# Designing a minibinder for an ABC transporter substrate-binding protein

The target is an ABC transporter substrate-binding protein from Brevibacillus.

Target sequence: MFGELLGKQREAEAWIADFNKTVQAAKEKIKGIVGKNETVSVMGEFNKEIYVYSFGIWRGVQAIYKHLELTPPPRVQKLIDAKEDLKVISYETIPEFAGDYMFLELGTSGQFQRHGAFLNSSEAVKNNRVFELDTDFFWPYDPIAIKAQVEKVAEMLEKSRKK

Starting binder sequence: GPAEVRAELEAVVEETARYVRENPDELDDESVEVILIAMQLALGDIFKAAGGKEVDGLIRFPPEIQERANQFAHDAVEELEDLIEEVRAAQ

In silico complex, binder last:
């Protein structure tokens, strides 16, 4: 047996220790920003459709729900409980899935802008709690990407606290 | 090519599986986390070498390829977690 699995065992150990410190620091950074009863949703536009992301490998949900332990809205929690990765929704139902904080992948077709009346009526917009997700940053699933996503989400939330 | 990349990815998963089977007394929770992360780092090296572009420390592919890469990595972790539970139960 070689002395290190895949030549990666020491690197993996160091990575895990660093990841745990990163998650703890991110949780401390956002402490008191998102209240215990406040919810966070993740939505995107892709191919002219509105997506709600909930479970699995999509758009930072591992960083937001698994690692930072932020609370999804009730309808998103139902998707998570059913192990549904995502749901395509109509524009009219955006308020039913919207959290107190919203992370949005805006896409290129302007669907959120075109249907802004539904989004702009949300408490998240009124309270300046809407954050844009960079697709390239939040698409990858590998551990290095997830660590960076944890840090980025915490940074975005911390900046919103300036009042 | 794609077939060669897939063979390399599958070889990493198989090597990891072999390690698990050969070291049943080294499967405590901390060791399992190391095993799974080591596998994922090795898969990442293959994705990077296969044409994933490293931009700002992230490996990126066109959307349709990125989706399949994400799914492969997720499935590999699930396969290893299932194997680990099987090996633990046999102890």

All structures and binding effects described here come from computation rather than measurement.

## Binder helix 2 and the target's N-terminal region

The first variant changes the binder's A to L at position 38, L to M at position 58 and N to D at position 70. Its predicted affinity is far lower than that of the starting design, which remains the running best. Originally, A38 in helix 2 touches target K8, L58 in strand 2 meets target F137 and A145, and N70 in helix 3 hydrogen-bonds to the backbone of target W139 and Y141. Aspartate lacks asparagine's hydrogen-bond donor, but the variant has no reliable bound arrangement, and no single substitution can be blamed.

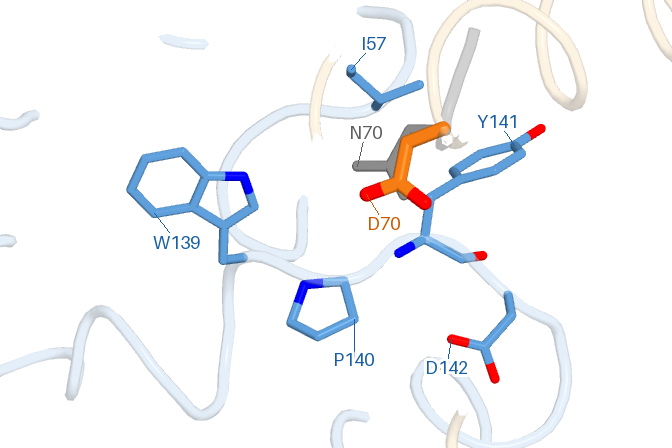
N to D at position 70 near target W139 and Y141, with the old side chain gray, the new one orange and target residues blue. In every panel, a dashed line is a polar contact in that particular model; the description keeps to bonds found in a majority of the models.

Changing only A to R at position 38 comes out behind in the prediction. Arginine still touches target K8, while binder V12 and E15 lose target L6, and binder I35 loses target L5. A long, positive side chain is probably a poor neighbor for the lysine.

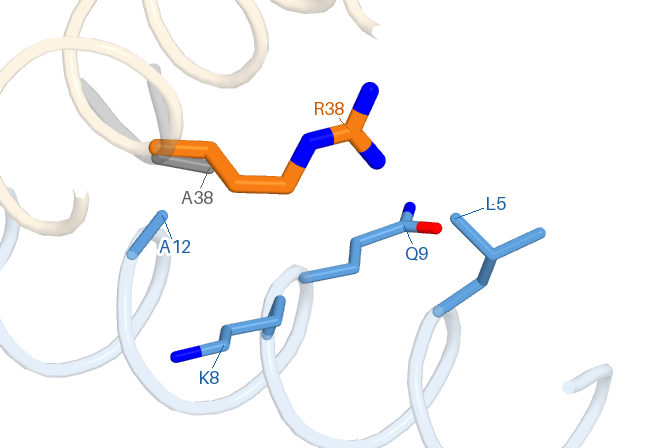
A to R at position 38, with target L5, K8, Q9 and A12.

The next variant combines E to Y at position 15, T to F at position 16 and Q to Y at position 40, leaving predicted affinity about the same. In helix 1, Y15 trades target L6 for M1 and L5, and F16 turns a marginal contact with target L5 into a steady one. Binder Y40 adds target D142 to its contact with P143. Lost contacts with target L5 and L6 elsewhere may offset these gains, and the variant is set aside.

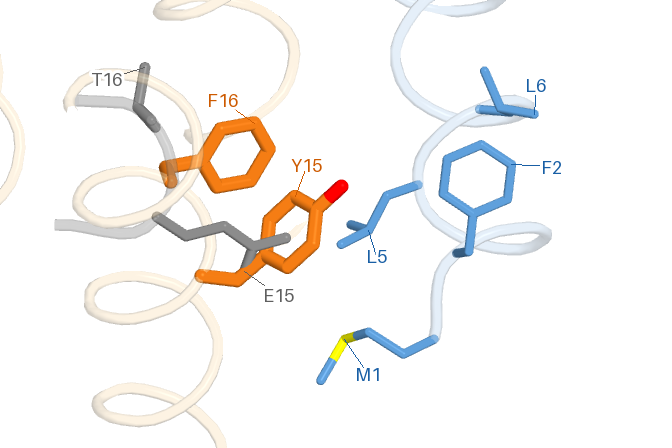
E to Y at position 15 and T to F at position 16, with target M1, F2, L5 and L6.

With L to Y at position 41, predicted affinity is far lower. This helix 2 leucine lies against target K8, E11 and A12, whereas the tyrosine variant cannot be placed convincingly on the target. The site likely suits a flexible aliphatic side chain better than a large, rigid ring.

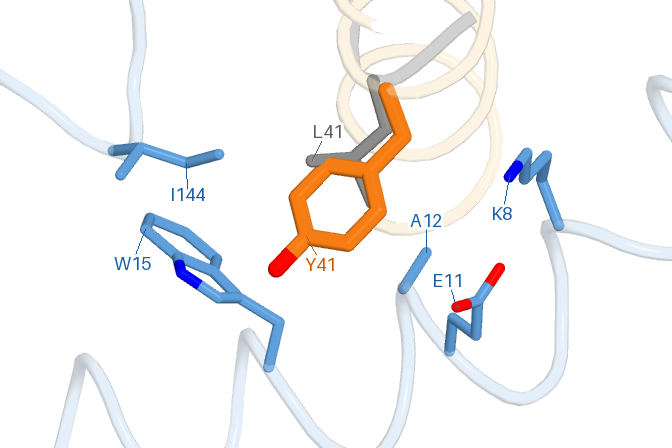
L to Y at position 41, with target K8, E11, A12, W15 and I144.

Substituting A to V at position 38 also lowers predicted affinity. Valine reaches target F2 and L6 as well as K8, but the same helix contacts with target L5 and L6 disappear as with arginine. Because valine is uncharged, size is the likelier common problem: alanine may let helix 2 sit close to the target.

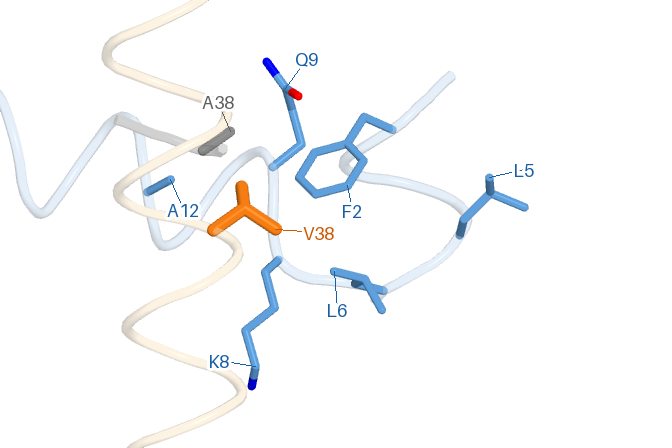
A to V at position 38, with target F2, L6, K8 and their neighbors.

Y to P at position 19 comes out level in the prediction and is not kept. This helix 1 position exchanges target L5 for F2, binder V12 loses target L6, and binder D56 gains a salt bridge to target K152. Proline often disrupts helices, so its tolerance suggests that the interface depends little on this tyrosine.

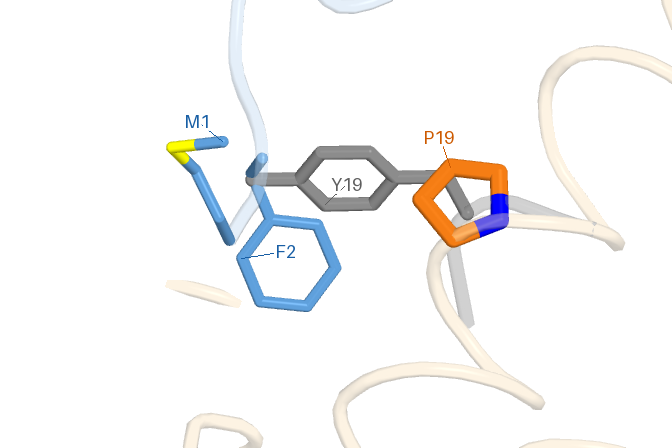
Y to P at position 19 near target M1 and F2, with the old binder laid onto the new pose.

## The surface around target I144 and its flanks

For G to F at position 44, predicted affinity is higher, and the variant becomes the running best. Glycine in helix 2 makes no lasting contact, while phenylalanine rests against target I144. Binder N70 also gains target P140, and binder Q71 forms a backbone hydrogen bond with target Y141. The ring probably fills vacant space over a hydrophobic side chain, and replacing glycine may also steady the helix.

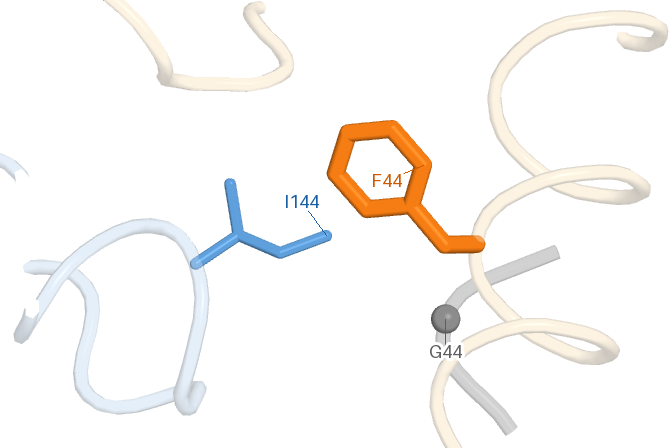
G to F at position 44, with target I144.

On this F44 background, E to V at position 15, Y to W at position 19 and R to N at position 60 together come out behind in the prediction. V15 settles against target L5, W19 moves from target L5 to M1 and F2, and N60 gives up a faint contact with target D136. The binder shifts, losing contacts with target Y141, P143 and A145 while gaining others with F2 and D142. That exchange may be unfavorable, though its cause is not isolated.

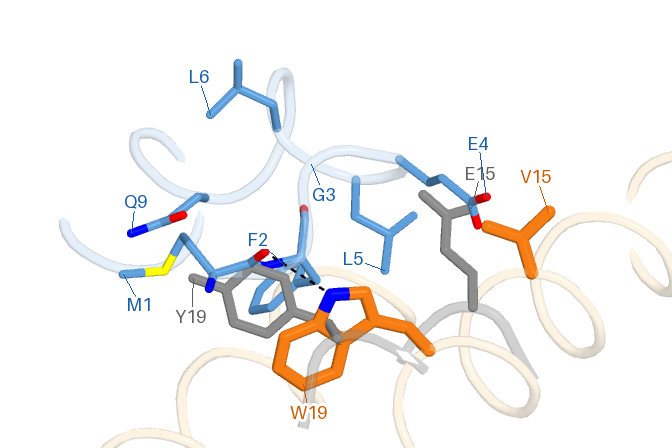
E to V at position 15 and Y to W at position 19, with target M1, F2, L5 and their neighbors.

The combination of V to I at position 34, I to M at position 37 and A to Y at position 69 raises predicted affinity, and all three join F44 in the running best. In helix 2, I34 retains target Q9 and E13, and M37 retains target A12, W15, I16 and P143. In helix 3, Y69 reaches target Y141 and D142, where alanine had no steady partner. Binder P63 and Q66 also gain target W139. The added aromatic contact is a plausible contributor, but a better fit in helix 2 could matter too.

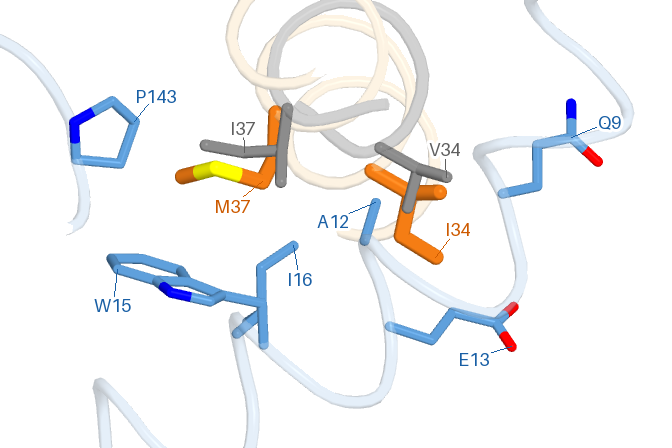
V to I at position 34 and I to M at position 37, with target Q9, A12, E13, W15, I16 and P143.

L to I at position 80 makes no appreciable difference to predicted affinity and is not carried forward. Neither side chain at this helix 3 position engages the target, so little change is expected.

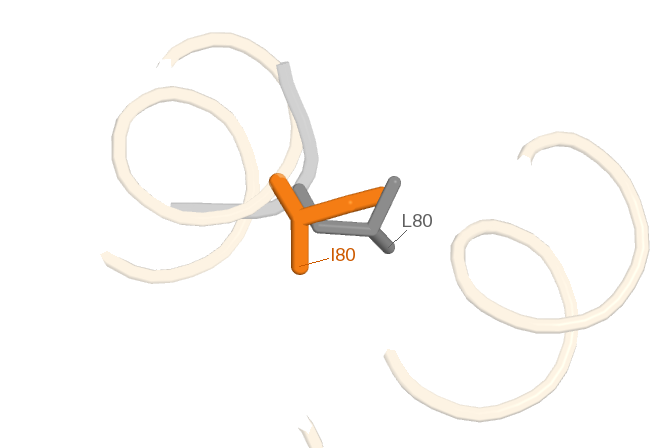
L to I at position 80, with no target residue close enough to be drawn.

## Contacts along the binder's helices and strand

A variant with A to S at position 11, R to K at position 18 and I to T at position 34 draws level with the running best in the prediction and is set aside. Position 11 stays clear of the target, K18 loses arginine's contact with target F2, and T34 keeps target Q9 but loses E13. Those contacts appear dispensable, and a polar threonine is chemically reasonable beside a glutamine.

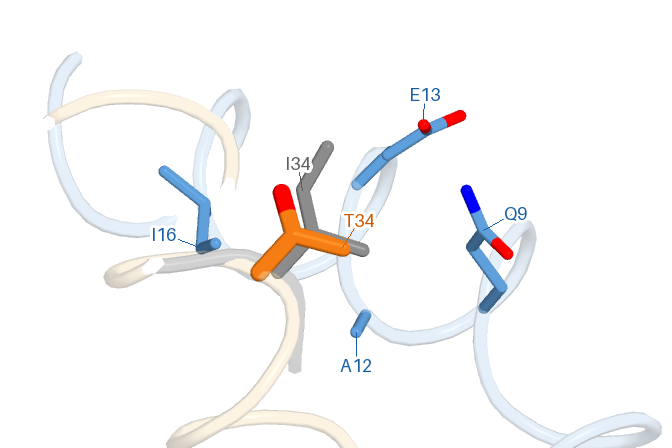
I to T at position 34, with target Q9, A12, E13 and I16.

Predicted affinity also holds steady with E to A at position 15, N to H at position 23 and N to S at position 70, so the running best stands. A15 touches target M1 in place of F2 and L5, and loses a hydrogen bond to the backbone of target E4. H23, in a loop, newly reaches target F2. S70 loses target I57 and the bond to W139, but keeps the backbone bond to Y141 and adds one to D142. Serine's hydroxyl may therefore do part of asparagine's job.

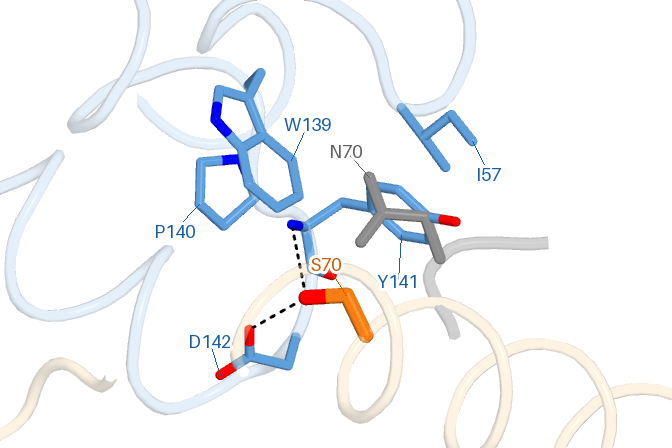
N to S at position 70, with target I57, W139, P140, Y141 and D142.

E to R at position 30 leaves predicted affinity essentially unchanged and is not adopted. The helix 2 glutamate has no steady partner, and arginine only grazes target E13. Opposite charges seem to offer little without a stable salt bridge.

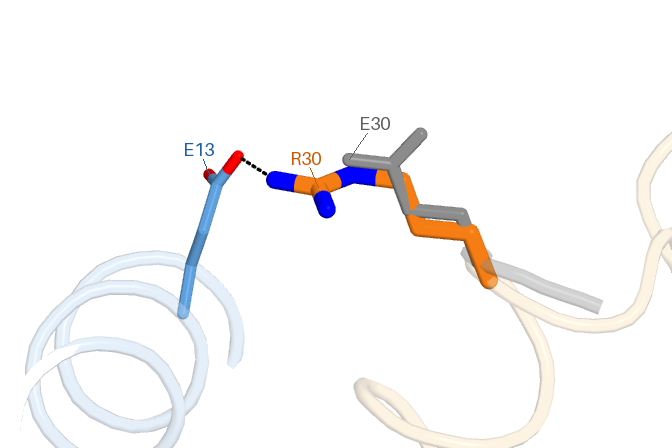
E to R at position 30, with target E13.

With A to E at position 42, the prediction again shows no real change, and alanine stays. Glutamate preserves the contact with target K8 but also approaches target E4. Attraction to the lysine and repulsion from the like charge may cancel.

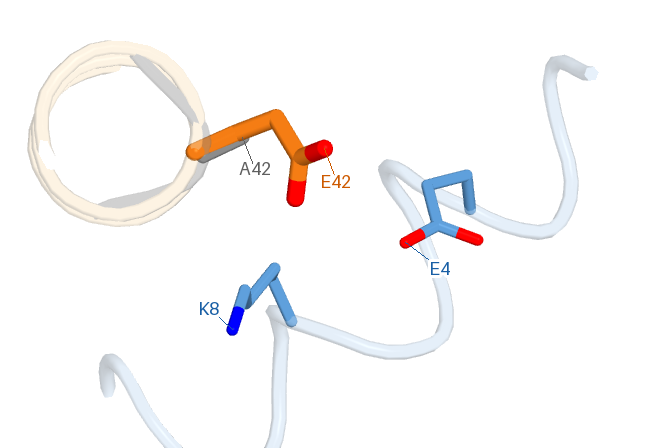
A to E at position 42, with target E4 and K8.

Introducing A to P at position 38, G to L at position 57 and L to E at position 58 gives lower predicted affinity. The binder shifts, and P38 meets target A12 and I16 instead of K8. In the loop, L57 lacks even glycine's slight contact with target I144, while E58 abandons target F137, I144 and A148. A proline within helix 2 and a charge facing a hydrophobic patch are both plausible liabilities, though their effects cannot be separated.

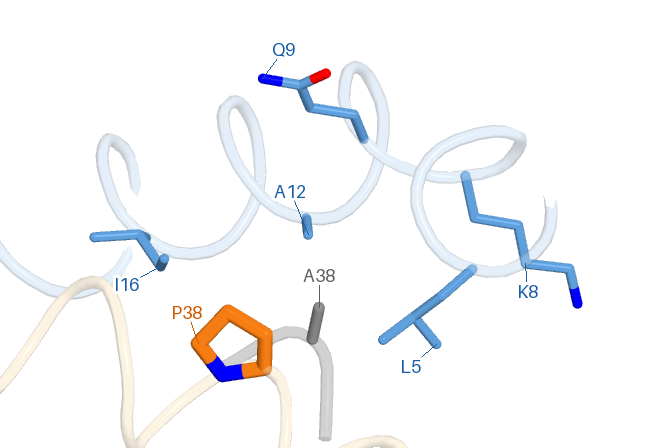
A to P at position 38, with target L5, K8, Q9, A12 and I16.

T to I at position 16, Q to F at position 40 and R to E at position 60 together fall far behind in the prediction. I16 switches from target L5 to L6, and F40 meets target D142 and P143, where glutamine only brushed P143. E60 loses faint contacts with target D136, F137 and P140. As the binder shifts, its L58 loses target I144 and its N70 loses the backbone bond to target Y141. Repulsion between binder E60 and target D136 could contribute, but this is not tested alone.

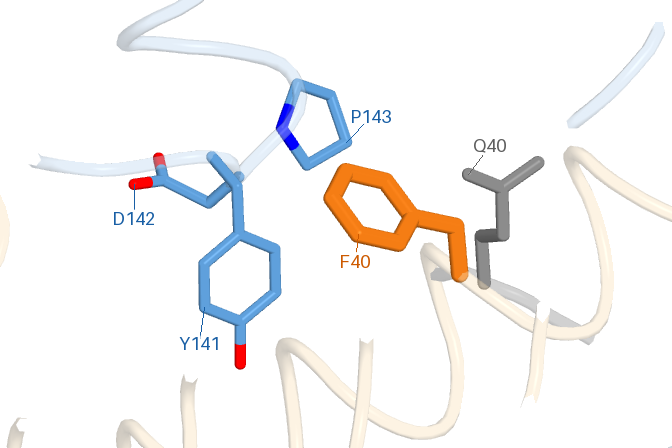
Q to F at position 40, with target Y141, D142 and P143.

## The complete interface

The best design overall carries V to I at position 34, I to M at position 37, G to F at position 44 and A to Y at position 69. Its predicted affinity is far higher than that of the starting design, and its interface is modelled with confidence.

Final binder sequence: GPAEVRAELEAVVEETARYVRENPDELDDESVEIILMAMQLALFDIFKAAGGKEVDGLIRFPPEIQERYNQFAHDAVEELEDLIEEVRAAQ

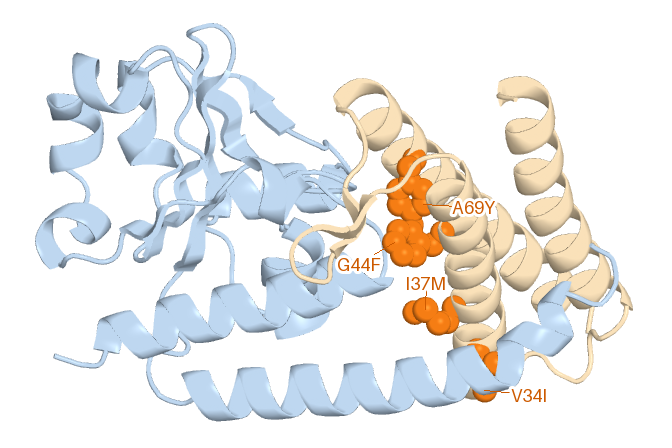
The final complex, with the target pale blue, the binder pale orange and side chains that differ from the start as orange spheres.

The predictions favor a binder whose helix 2 fits closely against the target from K8 to I16 and reaches P143 and I144. They support alanine at binder position 38, leucine at 41 and phenylalanine at 44, with D45 retaining its salt bridge to target K8. M37 and Y69 are favored as part of a set with I34, although position 34 also appears to accept threonine.

Around target F137 to A148, the predictions favor keeping hydrophobic L58 in the binder and a neutral hydrogen-bonding side chain at position 70, facing the backbone of target Y141. Helix 1 is more tolerant, and substitutions at positions 30, 42 and 80 offer no predicted gain.

The clearest things to avoid are larger side chains at binder position 38 and tyrosine at 41. Acidic residues at 58, 60 or 70 also warrant caution, although each comes out behind in the prediction only alongside other substitutions.